Nanobody against an acyl carrier protein: design log

The target was an acyl carrier protein from the FCB group of bacteria, possibly a single domain of a longer chain. Proteins of this family carry growing acyl chains during fatty acid synthesis. The binder was a nanobody. Every structure and every verdict on binding below was computed, not measured at the bench, so whether any of these designs binds is unknown.

Target sequence: MTEPSQDRVRTGIRDAFRRIAPEVDLESIDPSANLREEADLDSVDALNLIVLLDENLGVEIPESDYDQITTLADMRRYLTARIPGG
Starting nanobody: EVQLVESGGGLVQAGGSLRLSCAASGFTVRNNIMYWYRQAPGKEREWVAAILRSGRAKYADSVKGRFTISRDNSKNTVYLQMNSLKPEDTAVYYCNVLAVYPDGPAESYWGQGTQVTVSS

The predicted pose of the binder on its target:
């Protein structure tokens, strides 16, 4: 039963963006494009996103892994593989 | 109403230690995400450490093992213990809060900074 994990990841990402960049429409973002550029995030926004994902989903993202979450598609894949229970 | 006041900066020899403090008012440090950043002359602002609401600490690779972030909720204060200091740690250090509200966007507030200078 893994569809709840994908739903939790999508909700966790959406909730984090609502806090740091509520003007961003995630459904309009090309999932393969550079997320920071598409959402116009500065370096502080990007770190806030990382920290909020940890708070929302319980997934710690080490600095060495930041290049594995540069697109929305990569971020979803990364988090789905690592959320507790999934 | 939100204020962050950093202190504890100064001049120290390489290999030395300093402890920075960030006194917070207008919010409780326990309920918010607290950060340390630094900025050296001519460089971009760089994240150093975070302490999450759970108390979990997170560090930039460049300071891991040398710096420790902590908080004292009774004093509403966040600390950065800096050991084994290097000249490349020379910077203005800023305390930052990401204030998370139940029904709105998070808000970010900054202190004025405290200078740390590490001489060789």
């Amino acid at each position: 039963m893994t569809e709840p994990s994908q739903d939790r990841v999508r909700t966790g990402i959406r909730d984090a963006f609502r806090r740091i960049a509520p003007e961003v429409d995630l459904e309009s973002i090309d999932p393969s494009a550079n997320l920071r550029e598409e959402a116009d995030l500065d370096s502080v926004d990007a770190l806030n996103l990382i920290v909020l994902l940890d708070e929302n989903l319980g997934v710690e993202i080490p600095e060495s892994d930041y290049d594995q979450i540069t697109t929305l598609a990569d971020m979803r894949r990364y988090l789905t593989a690592r959320i507790p229970g999934g | 109403e939100v204020q962050l006041v950093e202190s504890g900066g100064g001049l120290v020899q390489a290999g030395g230690s300093l402890r920075l403090s960030c006194a917070a008012s207008g919010f409780t440090v326990r309920n918010n995400i607290m950060y340390w950043y630094r900025q050296a002359p001519g460089k971009e602002r760089e994240w150093v450490a975070a302490i999450l609401r759970s108390g979990r600490a997170k560090y930039a690779d460049s300071v891991k093992g040398r710096f420790t972030i902590s908080r004292d909720n009774s004093k509403n204060t966040v600390y950065l213990q800096m050991n084994s200091l290097k000249p490349e740690d020379t910077a203005v250090y800023y305390c930052n809060v990401l204030a998370v509200y139940p029904d709105g966007p998070a808000e970010s507030y900054w202190g004025q900074g405290t200078q740390v200078t590490v001489s060789s």

Residues are numbered straight along each chain as shown, not by an antibody scheme. The nanobody sat mainly on helical parts of the target. In CDR1, Ile33 packed on the target's Val51 and Glu55, while Tyr35 packed on Leu47 and Val51 and hydrogen-bonded to Asn48. In CDR2, Leu52 packed on Val51, Asp54 and Glu55. Arg53 formed a salt bridge with Glu55, Arg56 formed salt bridges with Asp54 and Glu60, and Lys58 hydrogen-bonded to Tyr66 and to the backbone of Ile61. In CDR3, Leu98 packed on Asn48 and Leu52, and the stretch from Pro102 to Ala106 lay along Arg19 and Pro22. The framework residues Tyr37 and Trp47 packed on Val44 and Leu47.

In each round, replacements were made on the parent, meaning the best design so far.

1. Tyr35→Arg + Pro105→Thr. Tyr35 in CDR1 packed on the target's Leu47 and Val51 and hydrogen-bonded to Asn48; Pro105 in CDR3 packed on Pro22. Versus the parent, the pair was predicted to bind far worse, and the parent stayed. The model could not place the variant reliably, so no new contacts can be described. A likely reason is that a charged arginine suited the nonpolar Leu47 and Val51 poorly, though the part played by Thr105 is unresolved.

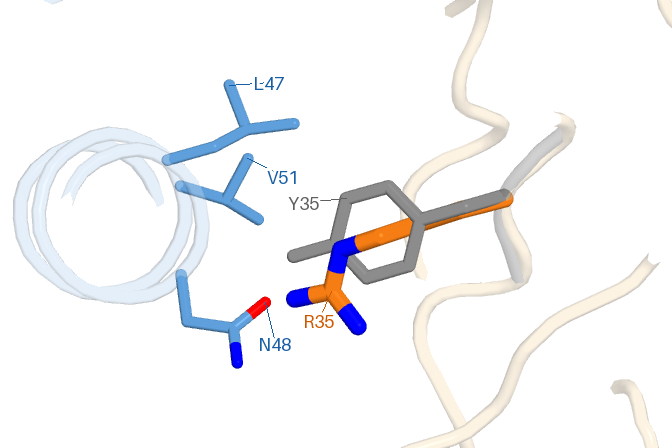
Tyr35→Arg near the target's Leu47, Asn48 and Val51, with the old side chain in gray, the new one in orange and target residues in blue. In every panel, a dashed line is a polar contact in that particular model; a bond that most other predictions lack is treated as absent in the text.

2. Leu98→Pro + Val100→Leu. Both positions are in CDR3. Leu98 packed on the target's Asn48 and Leu52, while Val100 only grazed Arg19 and Leu52. The interface with the target after this pair was predicted to be plausibly more stable, and the variant became the new parent. Leu100 now packed on Asn48 and Leu52, and Pro98 kept only a faint touch on Asn48. Nearby, Tyr101 packed on Leu52 and hydrogen-bonded to Glu55, while Tyr37 lost Val44 and the backbones of Pro102 and Gly104 lost their hydrogen bonds to Arg19. The larger nonpolar side chain at 100 probably compensated for the leucine lost at 98.

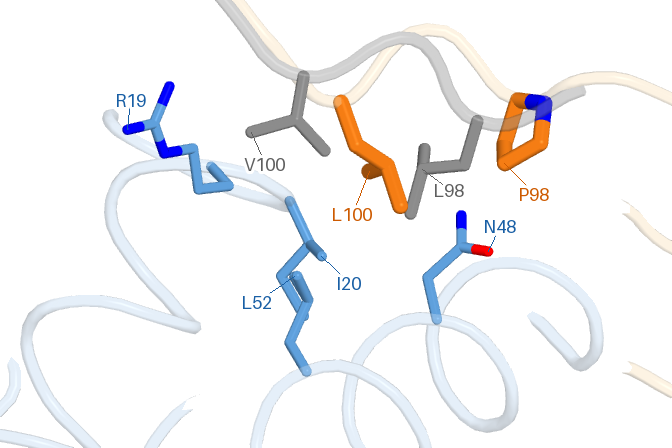
Leu98→Pro and Val100→Leu near the target's Arg19, Ile20, Asn48 and Leu52.

3. Leu52→Ala + Ser54→Gly + Arg56→Gly. All three lie in CDR2. Leu52 packed on the target's Val51, Asp54 and Glu55, Ser54 lightly touched Glu55, and Arg56 packed on Asp54 and formed a salt bridge with it. If these three were engineered into the binder, the target was predicted to find it a much looser partner; the parent stayed. Ala52 kept only Glu55, and Gly56 held no lasting contact. Leu100 also lost its packing on Asn48 and Leu52, although Ile33 and Tyr35 picked up some packing. The loss of nonpolar bulk at 52 and of positive charge at 56 probably both mattered, but the round cannot separate them.

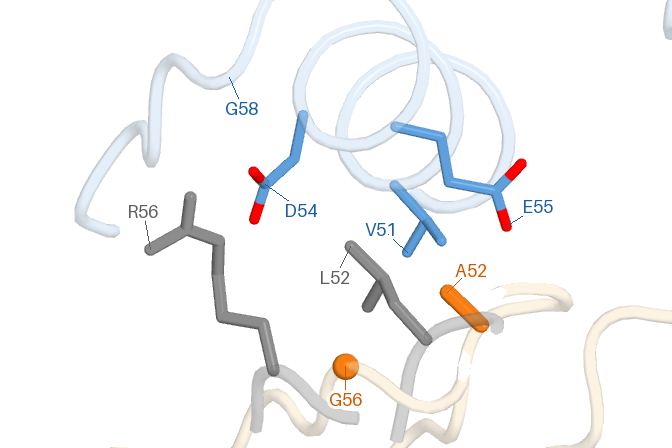
Leu52→Ala and Arg56→Gly near the target's Val51, Asp54, Glu55 and Gly58.

4. Lys58→Tyr + Tyr101→Lys + Pro102→Phe. Lys58 in CDR2 hydrogen-bonded to the target's Tyr66 and to the backbone of Ile61. In CDR3, Tyr101 packed on Leu52 and hydrogen-bonded to Glu55, and Pro102 packed on Arg19. The triple mutation was predicted to spare affinity for the target, so the parent stayed. The binder shifted on the surface. Tyr58 packed on Val51 and Asp54 and hydrogen-bonded to Asp54, while Lys101 and Phe102 made no lasting contact. Trp47 gained packing on Val44, Asn48 and Val51, but Ile33 and Tyr35 lost theirs on Val51. Gains and losses may simply have offset each other.

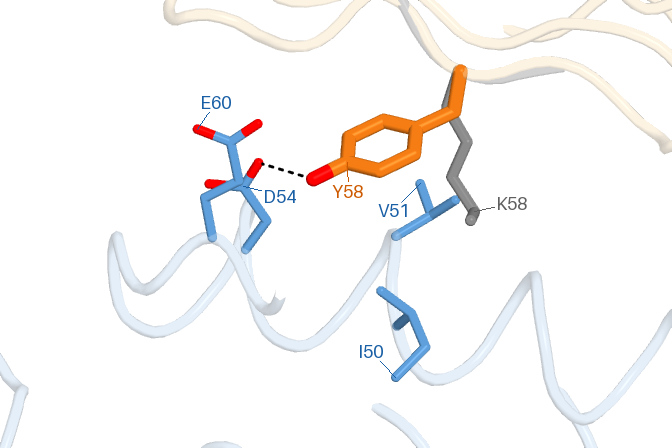
Lys58→Tyr near the target's Ile50, Val51, Asp54 and Glu60.

5. Arg53→Lys + Arg56→Tyr + Leu100→Ala. In CDR2, Arg53 packed on the target's Glu55, formed a salt bridge with it and hydrogen-bonded to it through its backbone; Arg56 packed on and formed a salt bridge with Asp54. In CDR3, Leu100 packed on Asn48 and Leu52. Our calculations indicated that the trio strongly disfavored complex formation with the target, and the parent stayed. The predicted placement was too uncertain to read contacts from. Lys53 kept the positive charge, so the likelier costs are the charge removed at 56 and the nonpolar bulk removed at 100.

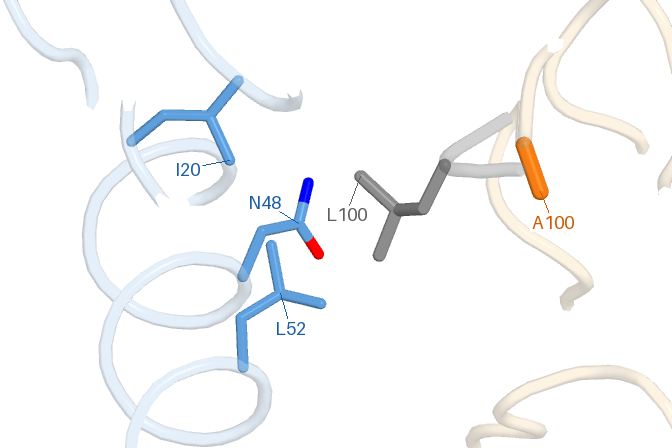
Leu100→Ala near the target's Ile20, Asn48 and Leu52.

6. Lys58→Leu + Pro98→Leu + Ser108→Asn. Lys58 hydrogen-bonded to the target's Tyr66 and to the backbone of Ile61, Pro98 grazed Asn48, and Ser108 in CDR3 had no lasting contact. Comment attached to the trio: it seems to help binding, by prediction, and it became the new parent. Leu58 packed on Glu60, Leu98 packed on Asn48 and Leu52, and Asn108 hydrogen-bonded to Asn48. Leu100 moved from Asn48 and Leu52 to Arg19, and Tyr101 gave up packing on Leu52 for a backbone hydrogen bond to Arg19. Arg56 also packed on Glu60. The restored nonpolar contact between Leu98 and Leu52 may have helped, but the three replacements were not tested apart.

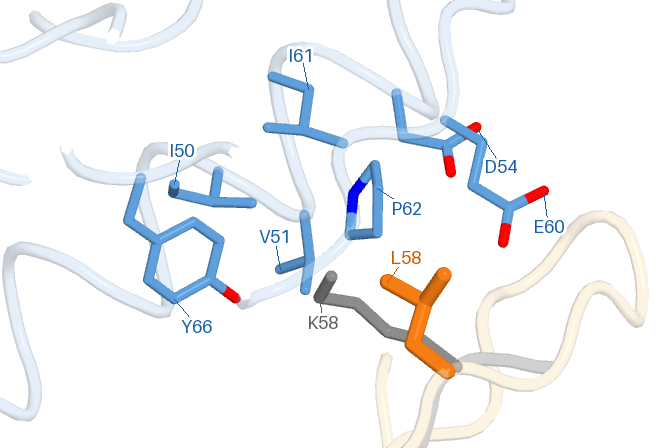
Lys58→Leu near the target's Val51, Asp54, Glu60, Ile61 and Tyr66.

7. Leu52→Ile + Ser54→Ala + Leu98→Val. Leu52 packed on the target's Val51, Asp54 and Glu55, Ser54 grazed Glu55, and Leu98 packed on Asn48 and Leu52. Versus the parent, this trio was predicted to bind far worse, and the parent stayed. No dependable placement emerged. Isoleucine and valine are nonpolar like leucine, so polarity does not explain the drop at 52 or 98; side-chain shape may matter there, but the contacts do not settle it.

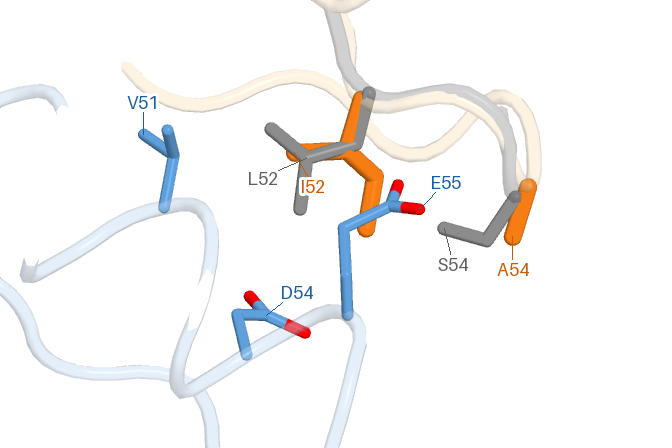
Leu52→Ile and Ser54→Ala near the target's Val51, Asp54 and Glu55.

8. Ile33→Asn + Arg56→Tyr. Ile33 packed on the target's Val51 and Glu55, and Arg56 packed on and formed salt bridges with Asp54 and Glu60. The interface with the target after this pair was predicted to be plausibly much less stable, and the parent stayed. The model offered no trustworthy arrangement. Asparagine put a polar group where a nonpolar one had met Val51, and tyrosine lacks the positive charge that had answered two acids; either or both may be responsible.

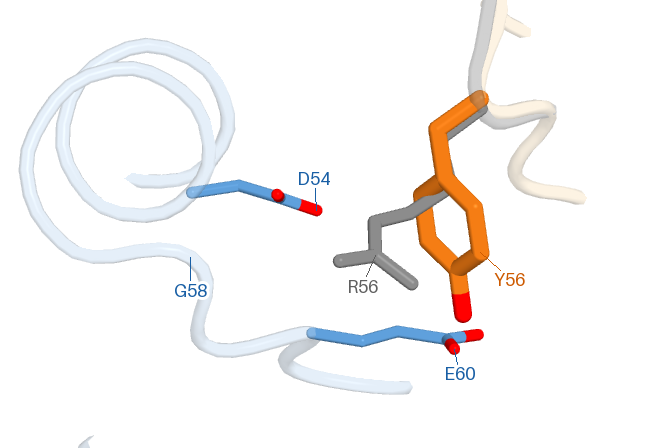
Arg56→Tyr near the target's Asp54, Gly58 and Glu60.

9. Tyr35→Thr + Leu52→Lys + Leu100→Tyr. Tyr35 packed on the target's Leu47 and Val51 and hydrogen-bonded to Asn48, Leu52 packed on Val51, Asp54 and Glu55, and Leu100 packed on Arg19. If the three were engineered into the binder, the target was predicted to find it a much looser partner; the parent stayed. The new contacts could not be modelled with confidence. Lysine could in principle attract Asp54 and Glu55, yet its charge suits Val51 poorly, and the small Thr35 offers less to pack with than tyrosine did.

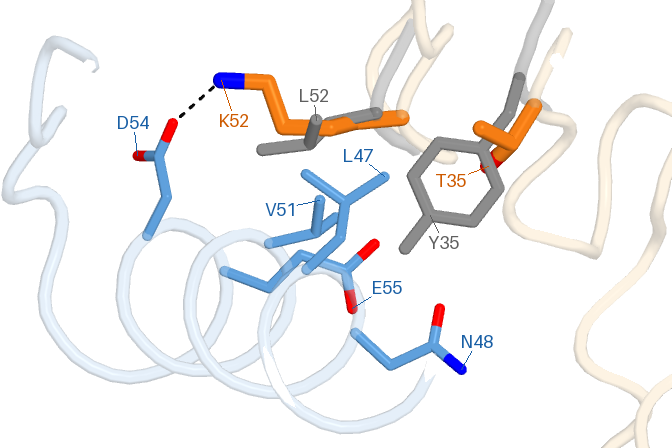
Leu52→Lys and Tyr35→Thr near the target's Leu47, Asn48, Val51, Asp54 and Glu55.

10. Ile33→Val + Gly104→Ser + Ala106→Leu. Ile33 packed on the target's Val51 and Glu55. In CDR3, Gly104 touched Arg19 lightly, while Ala106 packed on Arg19 and shared a backbone-to-backbone hydrogen bond with it. The triple mutation was predicted to compromise affinity for the target severely, and the parent stayed. Again the binder could not be placed with any certainty. Valine is only slightly smaller than isoleucine, so the added size at 104 and 106 may have been the greater problem, but the round does not show which.

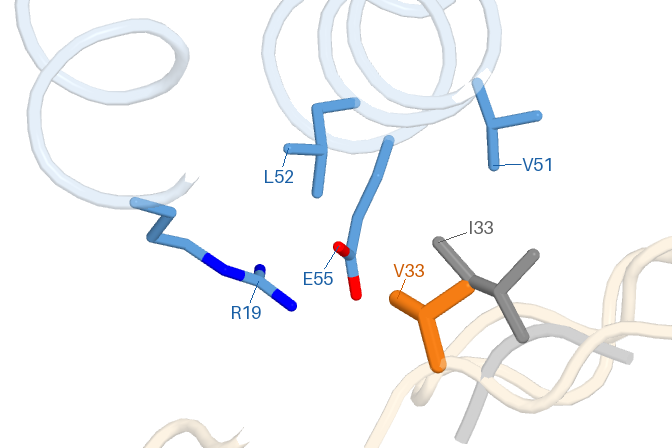
Ile33→Val near the target's Arg19, Val51, Leu52 and Glu55.

11. Asn31→Glu + Ala57→Leu + Ala99→Tyr. These positions, in CDR1, CDR2 and CDR3 respectively, had no lasting contact with the target. Our calculations indicated that the trio favored complex formation with the target, and it became the new parent. Glu31 and Tyr99 still made no lasting contact, and Leu57 only brushed Glu60. Elsewhere, Arg56 gained a hydrogen bond to the backbone of Gly58 and the backbone of Gly104 gained one to Arg19, while Ala106 lost its packing on Arg19. The new side chains' own contacts do not explain the gain.

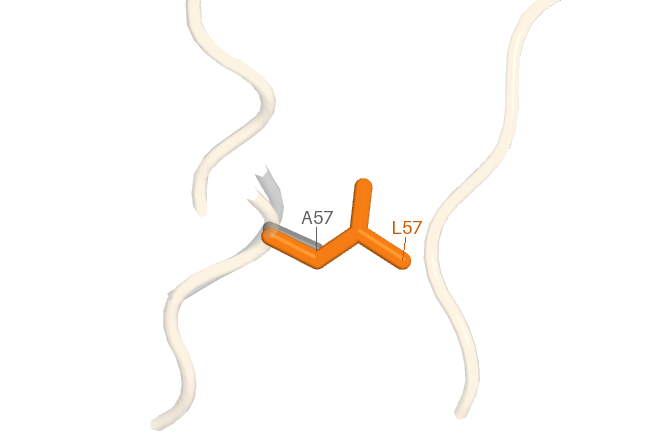
Ala57→Leu in CDR2, with no target residue close enough to be drawn.

12. Arg56→Tyr + Tyr99→Ser + Ala106→Ser. Arg56 packed on and formed salt bridges with the target's Asp54 and Glu60, and hydrogen-bonded to the backbone of Gly58. Tyr99 had no lasting contact, and Ala106 shared a backbone hydrogen bond with Arg19. Comment attached to the trio: it seems to hurt binding badly, by prediction, and the parent stayed. The resulting pose was too doubtful to interpret. Loss of the positive charge facing Asp54 and Glu60 is a plausible cause, with the other two replacements as possible contributors.

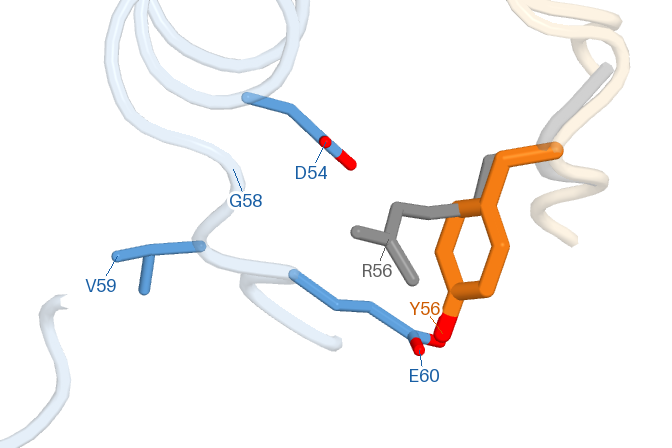
Arg56→Tyr near the target's Asp54, Gly58, Val59 and Glu60.

13. Ile33→Met + Leu52→Val + Arg53→Lys. Ile33 packed on the target's Val51 and Glu55, and Leu52 on Val51, Asp54 and Glu55. Arg53 packed on Glu55, with a salt bridge and a backbone hydrogen bond to it. Versus the parent, the trio was predicted to bind far worse, and the parent stayed. Met33 packed on Val51 and Leu52, but Val52 kept only Val51. Lys53 kept its packing and salt bridge but lost the backbone hydrogen bond. Ser54's backbone hydrogen bond to Glu55 and Arg56's bond to the Gly58 backbone also disappeared, while Ala106 packed on Arg19. The smaller side chain at 52 probably contributed.

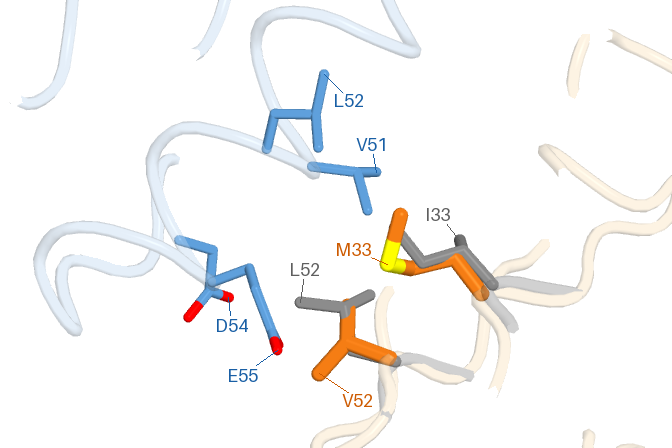
Ile33→Met and Leu52→Val near the target's Val51, Leu52, Asp54 and Glu55.

14. Leu52→Ser + Leu57→Trp + Leu58→Met. Leu52 packed on the target's Val51, Asp54 and Glu55, Leu57 brushed Glu60, and Leu58 packed on Glu60. The interface with the target after this trio was predicted to be plausibly much less stable, and the parent stayed. Ser52 kept only Glu55, Trp57 still just brushed Glu60, and Met58 packed on Val51 instead of Glu60. The backbone bond from Ser54 to Glu55 and the bond from Arg56 to Gly58 were lost, though Ile33 gained packing on Leu52 and Ala106 on Arg19. A small polar serine probably could not replace leucine against Val51.

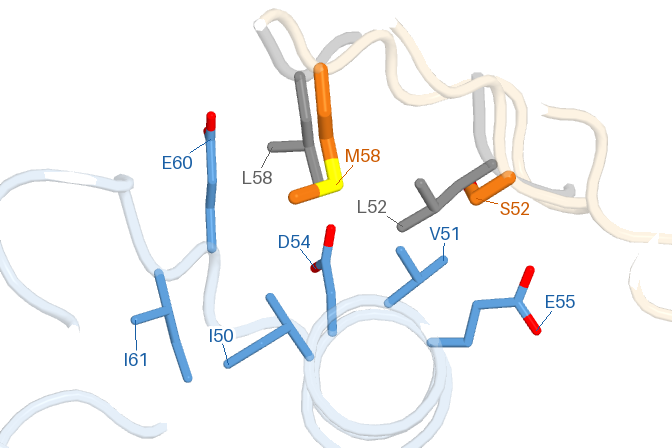
Leu52→Ser and Leu58→Met near the target's Val51, Asp54, Glu55, Glu60 and Ile61.

15. Arg53→Tyr + Ser54→Asn + Asn108→His. Arg53 packed on the target's Glu55, with a salt bridge and a backbone hydrogen bond to it. Ser54 made another backbone hydrogen bond to Glu55, and Asn108 hydrogen-bonded to Asn48. If these were engineered into the binder, the target was predicted to find it a much looser partner; the parent stayed. The model did not settle on a credible set of contacts. Three side chains changed at once in places that had touched the target, and nothing here identifies the costly one.

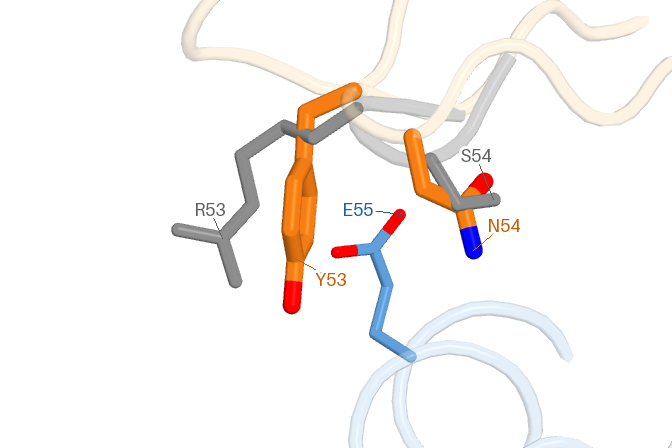
Arg53→Tyr and Ser54→Asn near the target's Glu55.

16. Arg30→Ser + Arg53→Gln. Arg30 in CDR1 had no lasting contact with the target, and Arg53 held Glu55 by packing, a salt bridge and a backbone hydrogen bond. The double mutation was predicted to spare affinity for the target, so the parent stayed. Ser30 remained without contact. Gln53 lost the salt bridge but kept the packing and the backbone hydrogen bond, and Ile33 no longer packed on Glu55. The contacts that Gln53 retained may have been enough.

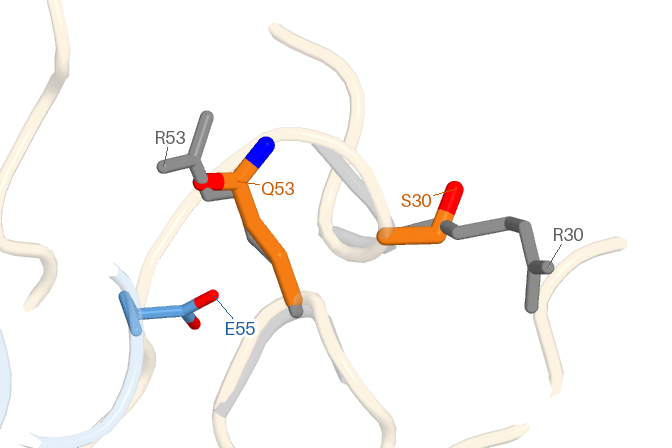
Arg53→Gln and Arg30→Ser near the target's Glu55.

17. Arg30→Ser + Leu57→Thr. Arg30 had no lasting contact with the target, and Leu57 only brushed Glu60. Our calculations indicated that the pair was neutral toward complex formation with the target, and the parent stayed. Ser30 still made no contact, and Thr57 brushed Glu60 much as leucine had. Little was touching at either position, so little was probably at stake.

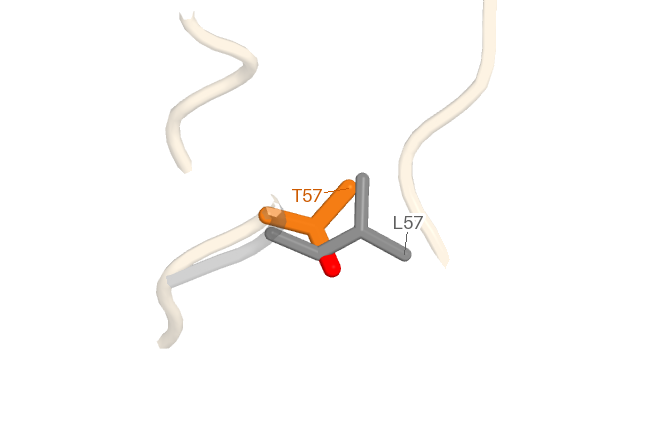
Leu57→Thr in CDR2, with no target residue close enough to be drawn.

The best design overall was the parent set in round 11, predicted to bind far better than the starting nanobody. It differed from the start by Asn31→Glu, Ala57→Leu, Lys58→Leu, Ala99→Tyr, Val100→Leu and Ser108→Asn, with leucine back at 98.

Final nanobody: EVQLVESGGGLVQAGGSLRLSCAASGFTVRENIMYWYRQAPGKEREWVAAILRSGRLLYADSVKGRFTISRDNSKNTVYLQMNSLKPEDTAVYYCNVLYLYPDGPAENYWGQGTQVTVSS

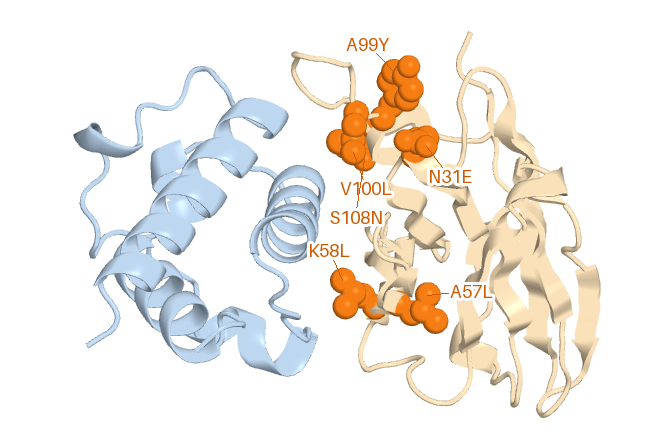
The whole final complex, with the target in pale blue, the binder in pale orange and the side chains that differ from the start as orange spheres.

What this target wants from a binder

The predictions favor a nonpolar center with positive charge beside it. Every round combined replacements, so these lessons concern positions that recurred, not proven single effects.

The center faces the target's Leu47, Val51 and Leu52. The predictions favor keeping Tyr35, Ile33 and above all Leu52. Alanine, isoleucine, lysine, valine and serine at 52 all appeared in rounds predicted far worse, so nonpolar character alone did not seem sufficient. In CDR3, leucine at 98 or 100 can pack on Asn48 and Leu52, and the best design had leucine at both.

Around the center, the target presents Asp54, Glu55 and Glu60. Arg56 is the positive charge to keep: every round that replaced it, with glycine or tyrosine, was predicted far worse. Arg53 looks more negotiable, since glutamine passed without a predicted loss, although lysine and tyrosine appeared in poor rounds. Position 58 accepted leucine in a better round and tyrosine in a neutral one; methionine's poor round also removed Leu52.

Near Arg19, the predictions favor small residues at 104 and 106 and preserved backbone hydrogen bonds. Asn108 is worth keeping for its bond to Asn48, though its share of the gain is unknown. Positions 30 and 57 look freer, with serine at 30 and threonine at 57 predicted neutral.

The main things to avoid are shrinking or charging position 52, putting a charge or a small side chain at 35, and removing the positive charge at 56.